# Designing a minibinder against an alphaproteobacterial toxin

The target is a toxin from Alphaproteobacteria, or possibly one domain of it. The binding site is a helical surface where two isoleucines, a tyrosine and an alanine lie among charged side chains, most of them acidic.

Target sequence: MPYRLSQPARRDLDEIYIRGAELFGIAQADEYSAGMAQTLTFLASYPRAARERTEIVPPVRAHRYKAHVVIYRLAEDGILILRVRHGHEDWTSNPV

Starting minibinder, 63 residues: MLSKLERRIFKKLFERDPDLKPFAEILEKKGEFSDEDMKRLYEVDPYMFEVVKRLIEKDKKKQ

Folding the sequences together gives this model.
Amino acid sequence: MPYRLSQPARRDLDEIYIRGAELFGIAQADEYSAGMAQTLTFLASYPRAARERTEIVPPVRAHRYKAHVVIYRLAEDGILILRVRHGHEDWTSNPV
Amino acid sequence: MLSKLERRIFKKLFERDPDLKPFAEILEKKGEFSDEDMKRLYEVDPYMFEVVKRLIEKDKKKQ
């Protein structure tokens, strides 16, 4: 099953890469980005790996990868990645 | 103007996106964006335009 990135999620990933490269260097940012891509592929293969959080508005699924939380939903032909938020954010109030 | 590190970062980000790849080529050849290049970047990706603009302005203040 493929995954798709929403525009906001794509922007989140770009910002993570820029900040990671500025703080830790390009090699470290590349490694983090590769691990994130593997995580997104895993979620596409196992879309229900994270439970749907119906207490959150709108309802979403959330999966942690290191310092970030991948926020996604099921779609007809895979998953849609809605946001990639920092784990220390209060993202449950505004998940998307 | 973008720092050496910033040019490498944007080159890597832009080369992966067909719509932004021409801007990676500009950085490879020229090392900076002209006013016309920035205008075209805004038309293609207003978000990335703002990111690049902010870093250029930040780098000027370090002078």

The site's nonpolar portion consists of target residues Y17, I18, A21 and I26. Around them are the acidic D14, E15, E22 and D30, the basic R10 and R11, and the polar S33. The starting binder faces this surface with helices 1 and 4.

All structures and outcomes here are computed predictions, with no confirmation by experiment. Each mutant is made from, and compared with, the current lead, meaning the best design so far.

1. What does L55V do in binder helix 4, where the leucine only grazes target E22? Prediction: The mutant binds worse in the model, and the starting design remains the current lead. V55 has no consistent contact with the target. Valine is shorter than leucine and less suited to a helix, so it may cost reach, local stability or both.

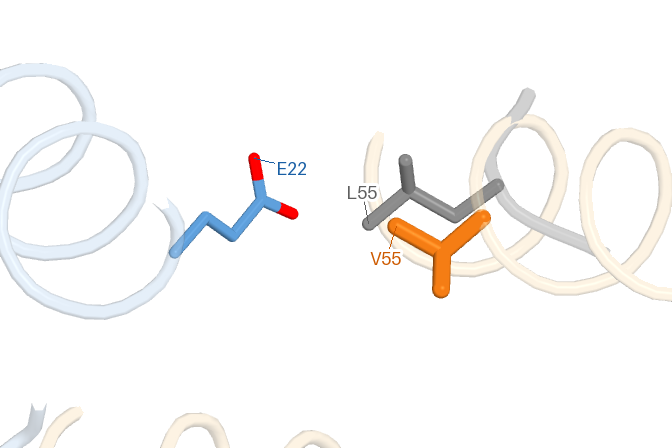
L55V near target E22, with the old side chain in gray, the new one in orange and target residues in blue. These views use one predicted model apiece and draw its polar contacts as dashes; the text follows the consensus of the predictions, so the two can differ.

2. In binder helix 1, R8 rests against target I26, while I9 nestles among target Y17, I18, A21, E22 and I26. What happens with R8K and I9L together? Prediction: The modelled interaction gets far weaker, and the pair is dropped. No reliable bound arrangement emerges, so there are no new contacts to read. Both replacements preserve the general chemistry, which suggests that shape matters, though this mutant cannot say at which position.

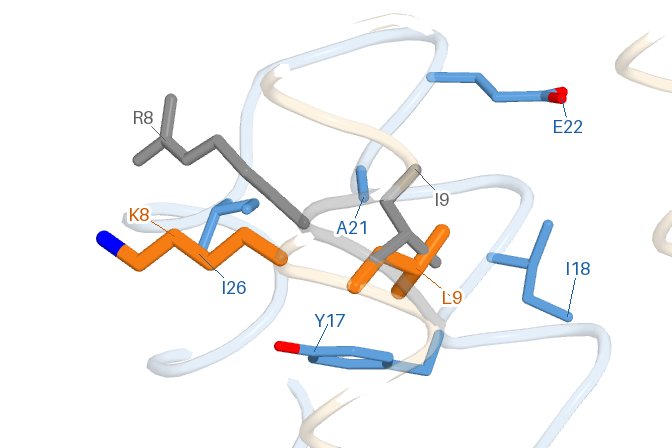
R8K and I9L, shown with target Y17, I18, A21, E22 and I26.

3. Binder L13 in helix 1 lies against target D14, Y17 and I18, and binder M48 in helix 4 also meets D14. How does the combination of L13Y and M48H fare? Prediction: It comes out far behind in the prediction, with no dependable placement on the target. Two flexible nonpolar side chains become rigid, more polar rings near the same target residue. Crowding is plausible, but either replacement could be responsible.

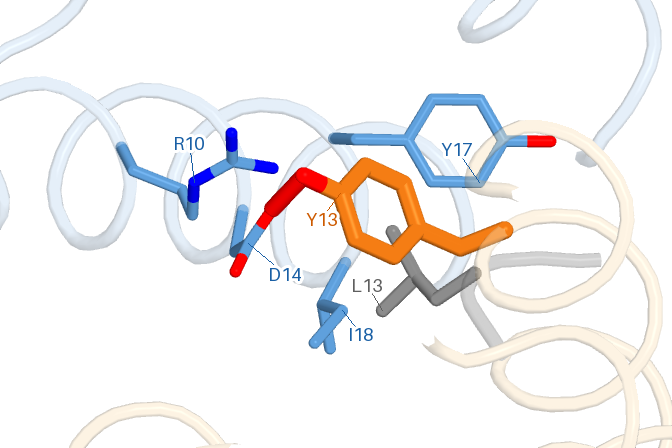
L13Y, shown with target R10, D14, Y17 and I18.

4. What follows from F10L, at a helix 1 position that only brushes target I18? Prediction: This mutant is predicted to bind better and becomes the current lead. L10 itself makes no steady contact with the target. Elsewhere, binder R16 gains a salt bridge to target D14 and binder K58 gains one to target E22, while binder I9 and K12 lose their packing against target I26. The smaller side chain may act indirectly, letting the helices settle where opposite charges can pair.

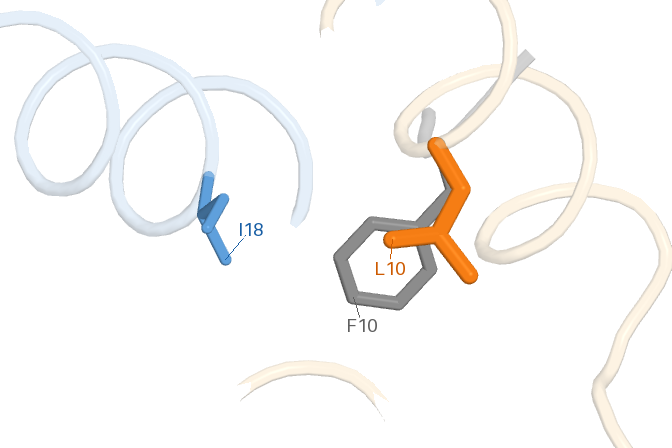
F10L, shown with target I18.

5. Binder Y47 in helix 4 leans on target R11 and, in the current lead, hydrogen-bonds to target E15. What is the effect of Y47K? Prediction: Binding is expected to be far worse, and the model finds no convincing way to dock the mutant. Lysine removes a ring that can lie along the arginine and puts a positive charge near another positive charge. Either could explain the loss.

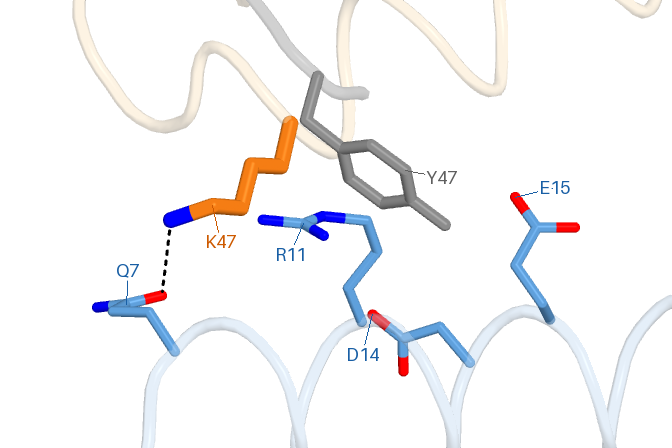
Y47K, shown with target Q7, R11, D14 and E15.

6. Binder K12 in helix 1 touches target Y17 and forms a salt bridge with target D30, while binder K58 in helix 4 pairs with target E22. What do K12P and K58H do together? Prediction: The modelled interaction becomes much weaker, leaving the complex uncertain. Proline tends to disrupt a helix and histidine is mostly uncharged at neutral pH, so the mutant probably gives up both salt bridges and strains helix 1. The two contributions cannot be separated.

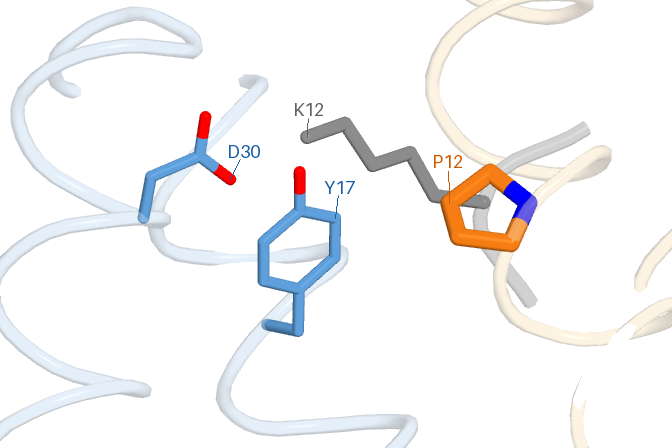
K12P, shown with target Y17 and D30.

7. How does I9L behave on its own, given that this helix 1 isoleucine now contacts target Y17, I18 and A21? Prediction: The mutant falls far behind the current lead in the prediction and has no trustworthy pose. Leucine has the same atoms as isoleucine but branches one carbon farther out, so the patch appears sensitive to shape as well as greasiness. I9L could therefore account for mutant 2, although the lead has since changed and the effect of R8K remains unknown.

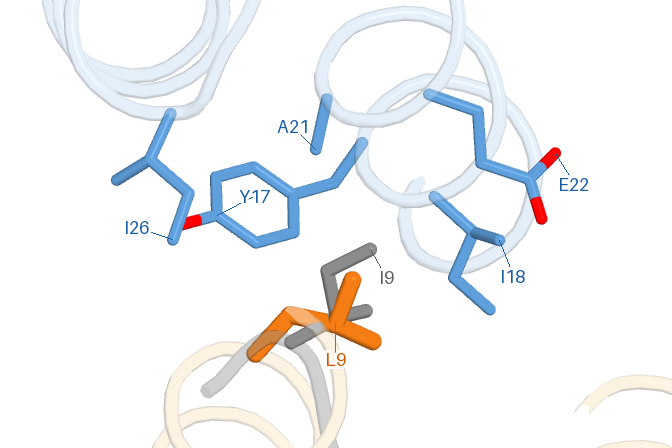
I9L, shown with target Y17, I18, A21, E22 and I26.

8. Binder F14 belongs to helix 1 and has no lasting contact with the target. What comes of F14M? Prediction: Computed binding is about the same, and the replacement is not carried forward. M14 stays out of the interface too. One sizeable nonpolar side chain can apparently stand in for another here.

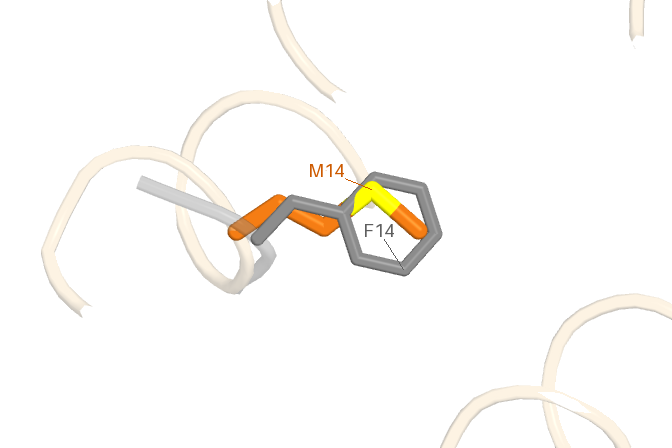
F14M, with no target residue close enough to be drawn.

9. What does K12L do to the helix 1 lysine that lies along target Y17 and pairs with target D30? Prediction: The mutant is predicted to bind far worse, and its position on the target is unresolved. Leucine suits a helix and could still touch a tyrosine, but it cannot form a salt bridge. Proline in mutant 6 also removes this charge, so both results fit the idea that pairing with D30 matters.

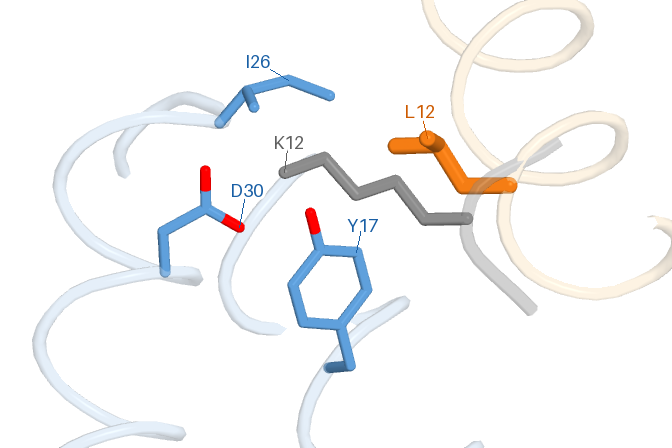
K12L, shown with target Y17, I26 and D30.

10. In the current lead, binder L13 in helix 1 sits against target D14 and I18. Where does L13V leave the design? Prediction: The modelled interaction gets weaker, so leucine stays. V13 touches target D14, Y17 and I18, and binder I9 picks up target E22 and I26. These added contacts do not explain the decline. Valine's lower preference for helices may contribute, and touching more residues need not mean fitting them better.

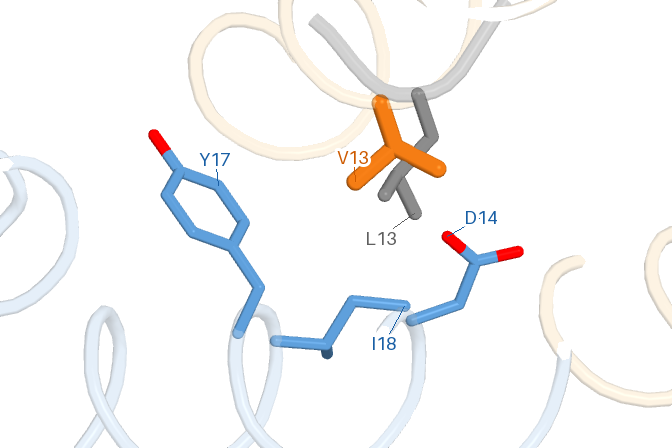
L13V, shown with target D14, Y17 and I18.

11. Near the start of helix 1, binder L5 rests on target I26. How does L5P compare? Prediction: It comes out far behind in the prediction, without a well-defined complex. Proline lacks both leucine's reach and the backbone NH used in helical hydrogen bonds. It probably loses the contact with I26 and may also reshape the start of the helix.

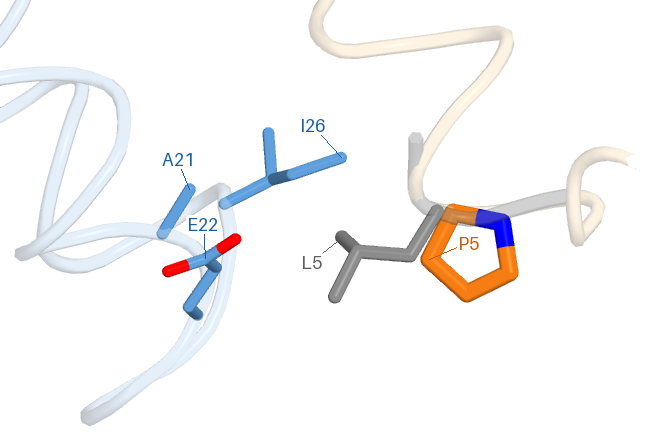
L5P, shown with target A21, E22 and I26.

12. What is the result of R54H, which replaces a helix 4 arginine that forms a salt bridge with target E15? Prediction: Predicted binding is far worse, and the mutant cannot be placed with confidence. Histidine is shorter and usually neutral, making it an unlikely substitute in that pair. The target's glutamate seems to call for a long, positively charged partner.

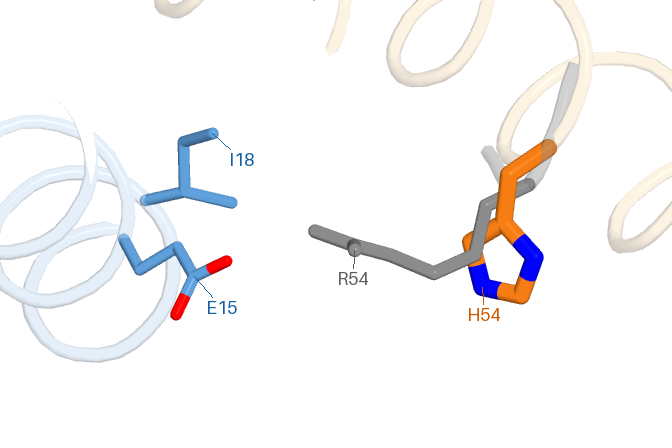
R54H, shown with target E15 and I18.

13. Binder I9 in helix 1 contacts target Y17, I18 and A21, and binder R54 in helix 4 pairs with target E15. What happens with I9M and R54M? Prediction: The modelled interaction weakens sharply, with no reliable pose. Methionine offers neither isoleucine's branching nor arginine's charge. The outcome agrees with the single replacements in mutants 7 and 12, but does not show how much each methionine costs.

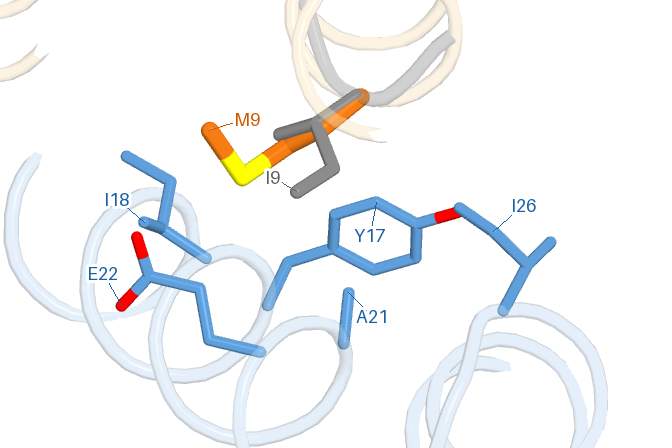
I9M laid onto the earlier design's pose, with target Y17, I18, A21, E22 and I26.

14. Binder V51 in helix 4 makes only glancing contact with target E15 and I18. What does V51W bring? Prediction: The mutant is expected to bind far worse, and no credible docked structure results. Light contact does not necessarily mean spare room. Tryptophan's large double ring may hold the helices away from the target or disturb the nearby pairing of binder R54 with target E15.

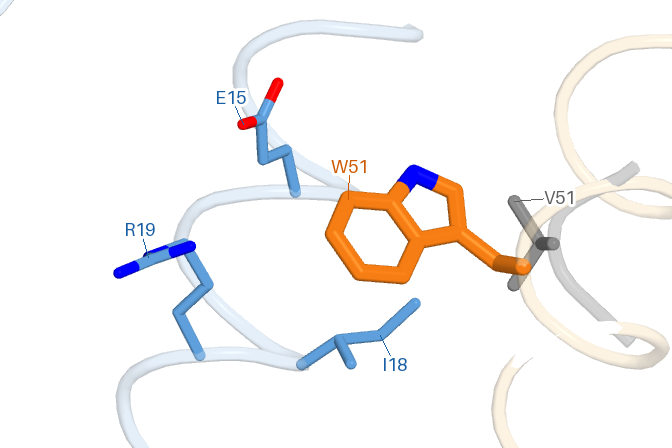
V51W, shown with target E15, I18 and R19.

15. Binder Y42 in helix 3 has no regular target contact, whereas binder Y47 in helix 4 touches target R11 and hydrogen-bonds to target E15. How do Y42K and Y47H fare together? Prediction: The pair comes out ahead in the prediction, and both join F10L in the current lead. K42 remains off the interface. H47 lies against target R10, R11 and D14 and hydrogen-bonds to D14, while binder R16 loses its salt bridge to that aspartate. A compact polar ring may suit this mixed-charge corner better than tyrosine or the lysine of mutant 5, though Y42K could also contribute to the gain.

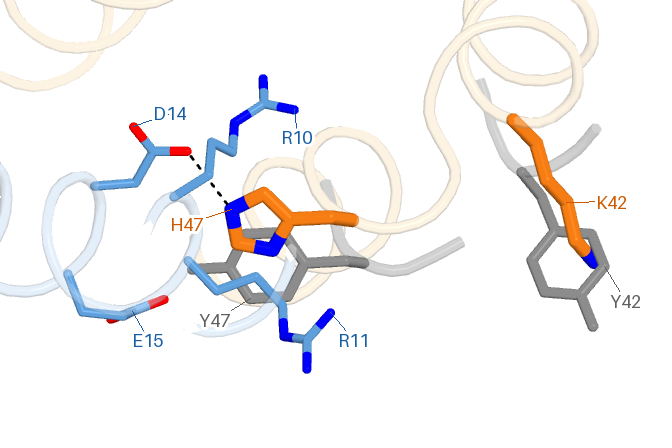
Y47H and Y42K, shown with target R10, R11, D14 and E15.

16. Binder R16 in helix 1 now hydrogen-bonds to target S33, and binder D17 in the following loop just reaches target R10. What do R16Y and D17F do? Prediction: The modelled interaction gets far weaker, and neither is kept. Y16 has no stable target contact, although binder F17 settles against target R10 and binder I9 regains target I26. Losing arginine's hydrogen bond and its charge near an acidic surface may outweigh the new packing, but this pair alone cannot establish that.

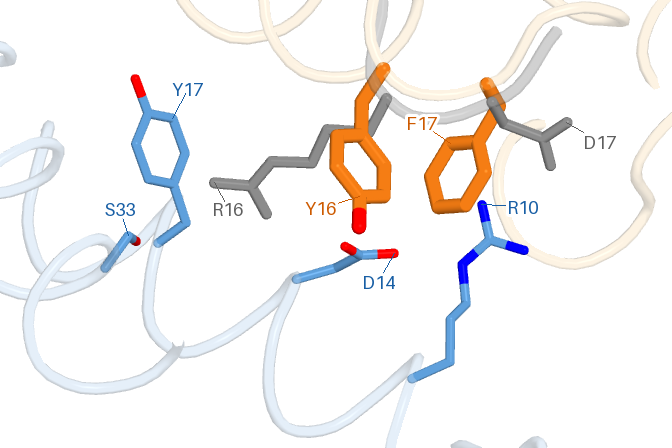
R16Y and D17F, shown with target R10, D14, Y17 and S33.

17. What is the effect of L55F in helix 4, where the leucine still only skims target E22? Prediction: The mutant is predicted to bind better and takes over as the current lead. F55 packs against target I18, while binder H47 loses its packing against target R10. The larger ring probably reaches nonpolar surface that leucine misses. That reading also fits mutant 1, where the shorter valine loses touch with the target and falls behind.

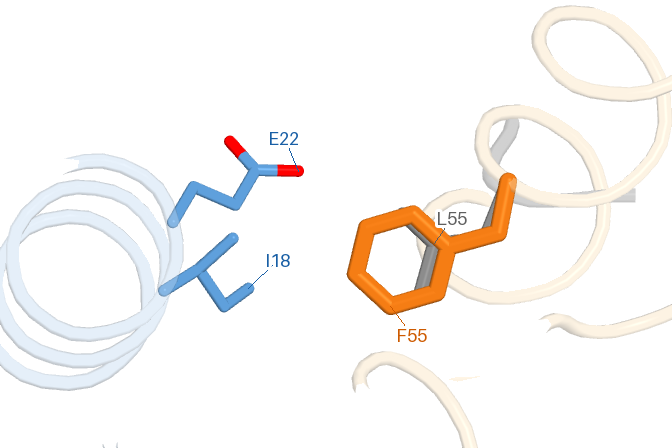
L55F, shown with target I18 and E22.

18. In this lead, binder loop residue D17 has no persistent target contact. How does D17F do alone? Prediction: It comes out about level in the prediction and is not adopted. F17 rests on target R10, and binder H47 gains packing against target R10 and D14, yet these contacts bring no clear benefit. This points to R16Y as the likelier cause of the loss in mutant 16, with the caveat that the lead now carries L55F.

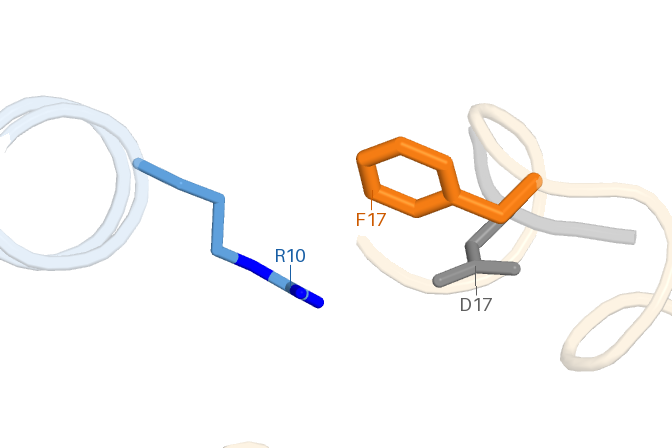
D17F, shown with target R10.

19. Neither binder D17 in the loop nor binder K61 in helix 4 holds a steady contact with the target. What happens when D17F is combined with K61R? Prediction: The modelled interaction is essentially unchanged, and the current lead stays. Binder F17 again meets target R10, binder H47 again adds packing against target R10 and D14, and binder R61 finds no consistent partner. Exchanging one positive side chain for another away from the interface appears to matter little.

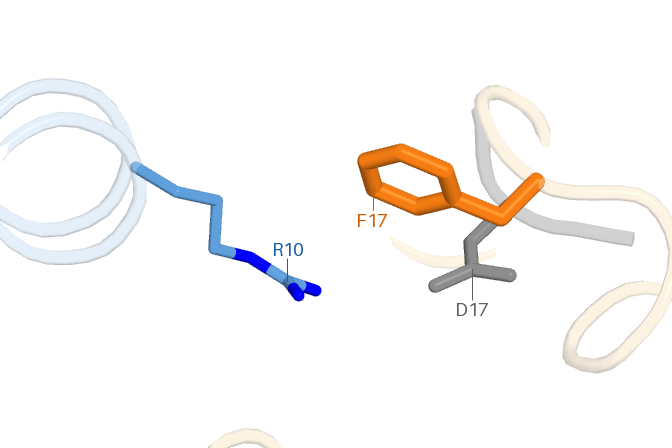
D17F in the double mutant, shown with target R10.

The best design overall is mutant 17, which carries F10L, Y42K, Y47H and L55F. It is predicted to bind far better than the starting design, and its interface is modelled with confidence.

Final sequence: MLSKLERRILKKLFERDPDLKPFAEILEKKGEFSDEDMKRLKEVDPHMFEVVKRFIEKDKKKQ

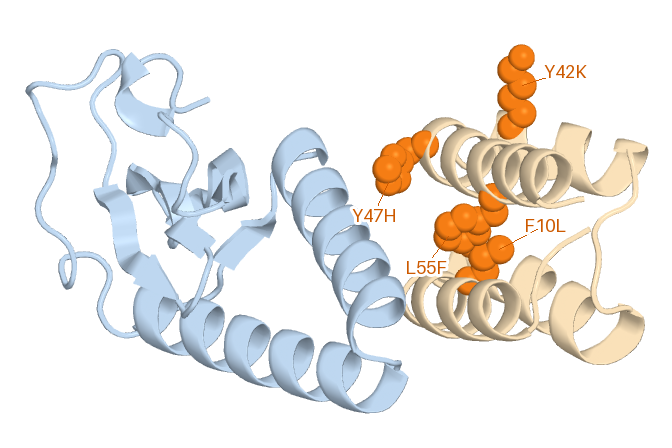
The whole final complex, with the target in pale blue, the binder in pale orange and the side chains that differ from the start as orange spheres.

Against this target, the predictions favor a closely fitted nonpolar center. On binder helix 1, that means isoleucine at position 9 against target Y17, I18 and A21, leucine at 13 against target D14, Y17 and I18, and leucine at 5, which shares target I26 with binder R8. Helix 4 covers target I18 with a small valine at 51 and a larger phenylalanine at 55, while binder M48 meets target D14. Just off the interface, leucine is preferred to phenylalanine at binder position 10.

Around that center, the predictions favor long, positive side chains facing the target's acids: binder K12 with D30, R54 with E15 and K58 with E22. Single replacements support the first two pairs most directly. Binder R16 adds a hydrogen bond to target S33. At the basic end of the site, binder D45 pairs with target R10, and histidine at binder position 47, tested only alongside Y42K, lies against target R11 and hydrogen-bonds to target D14.

The predictions argue against proline in the contact stretch of helix 1, reshaping binder I9, shrinking positions 13 or 55 to valine, placing tryptophan at 51 or lysine at 47, and removing the positive charge at 12, 54 or probably 16. Extra packing against target R10 from the binder's loop brings no clear predicted gain.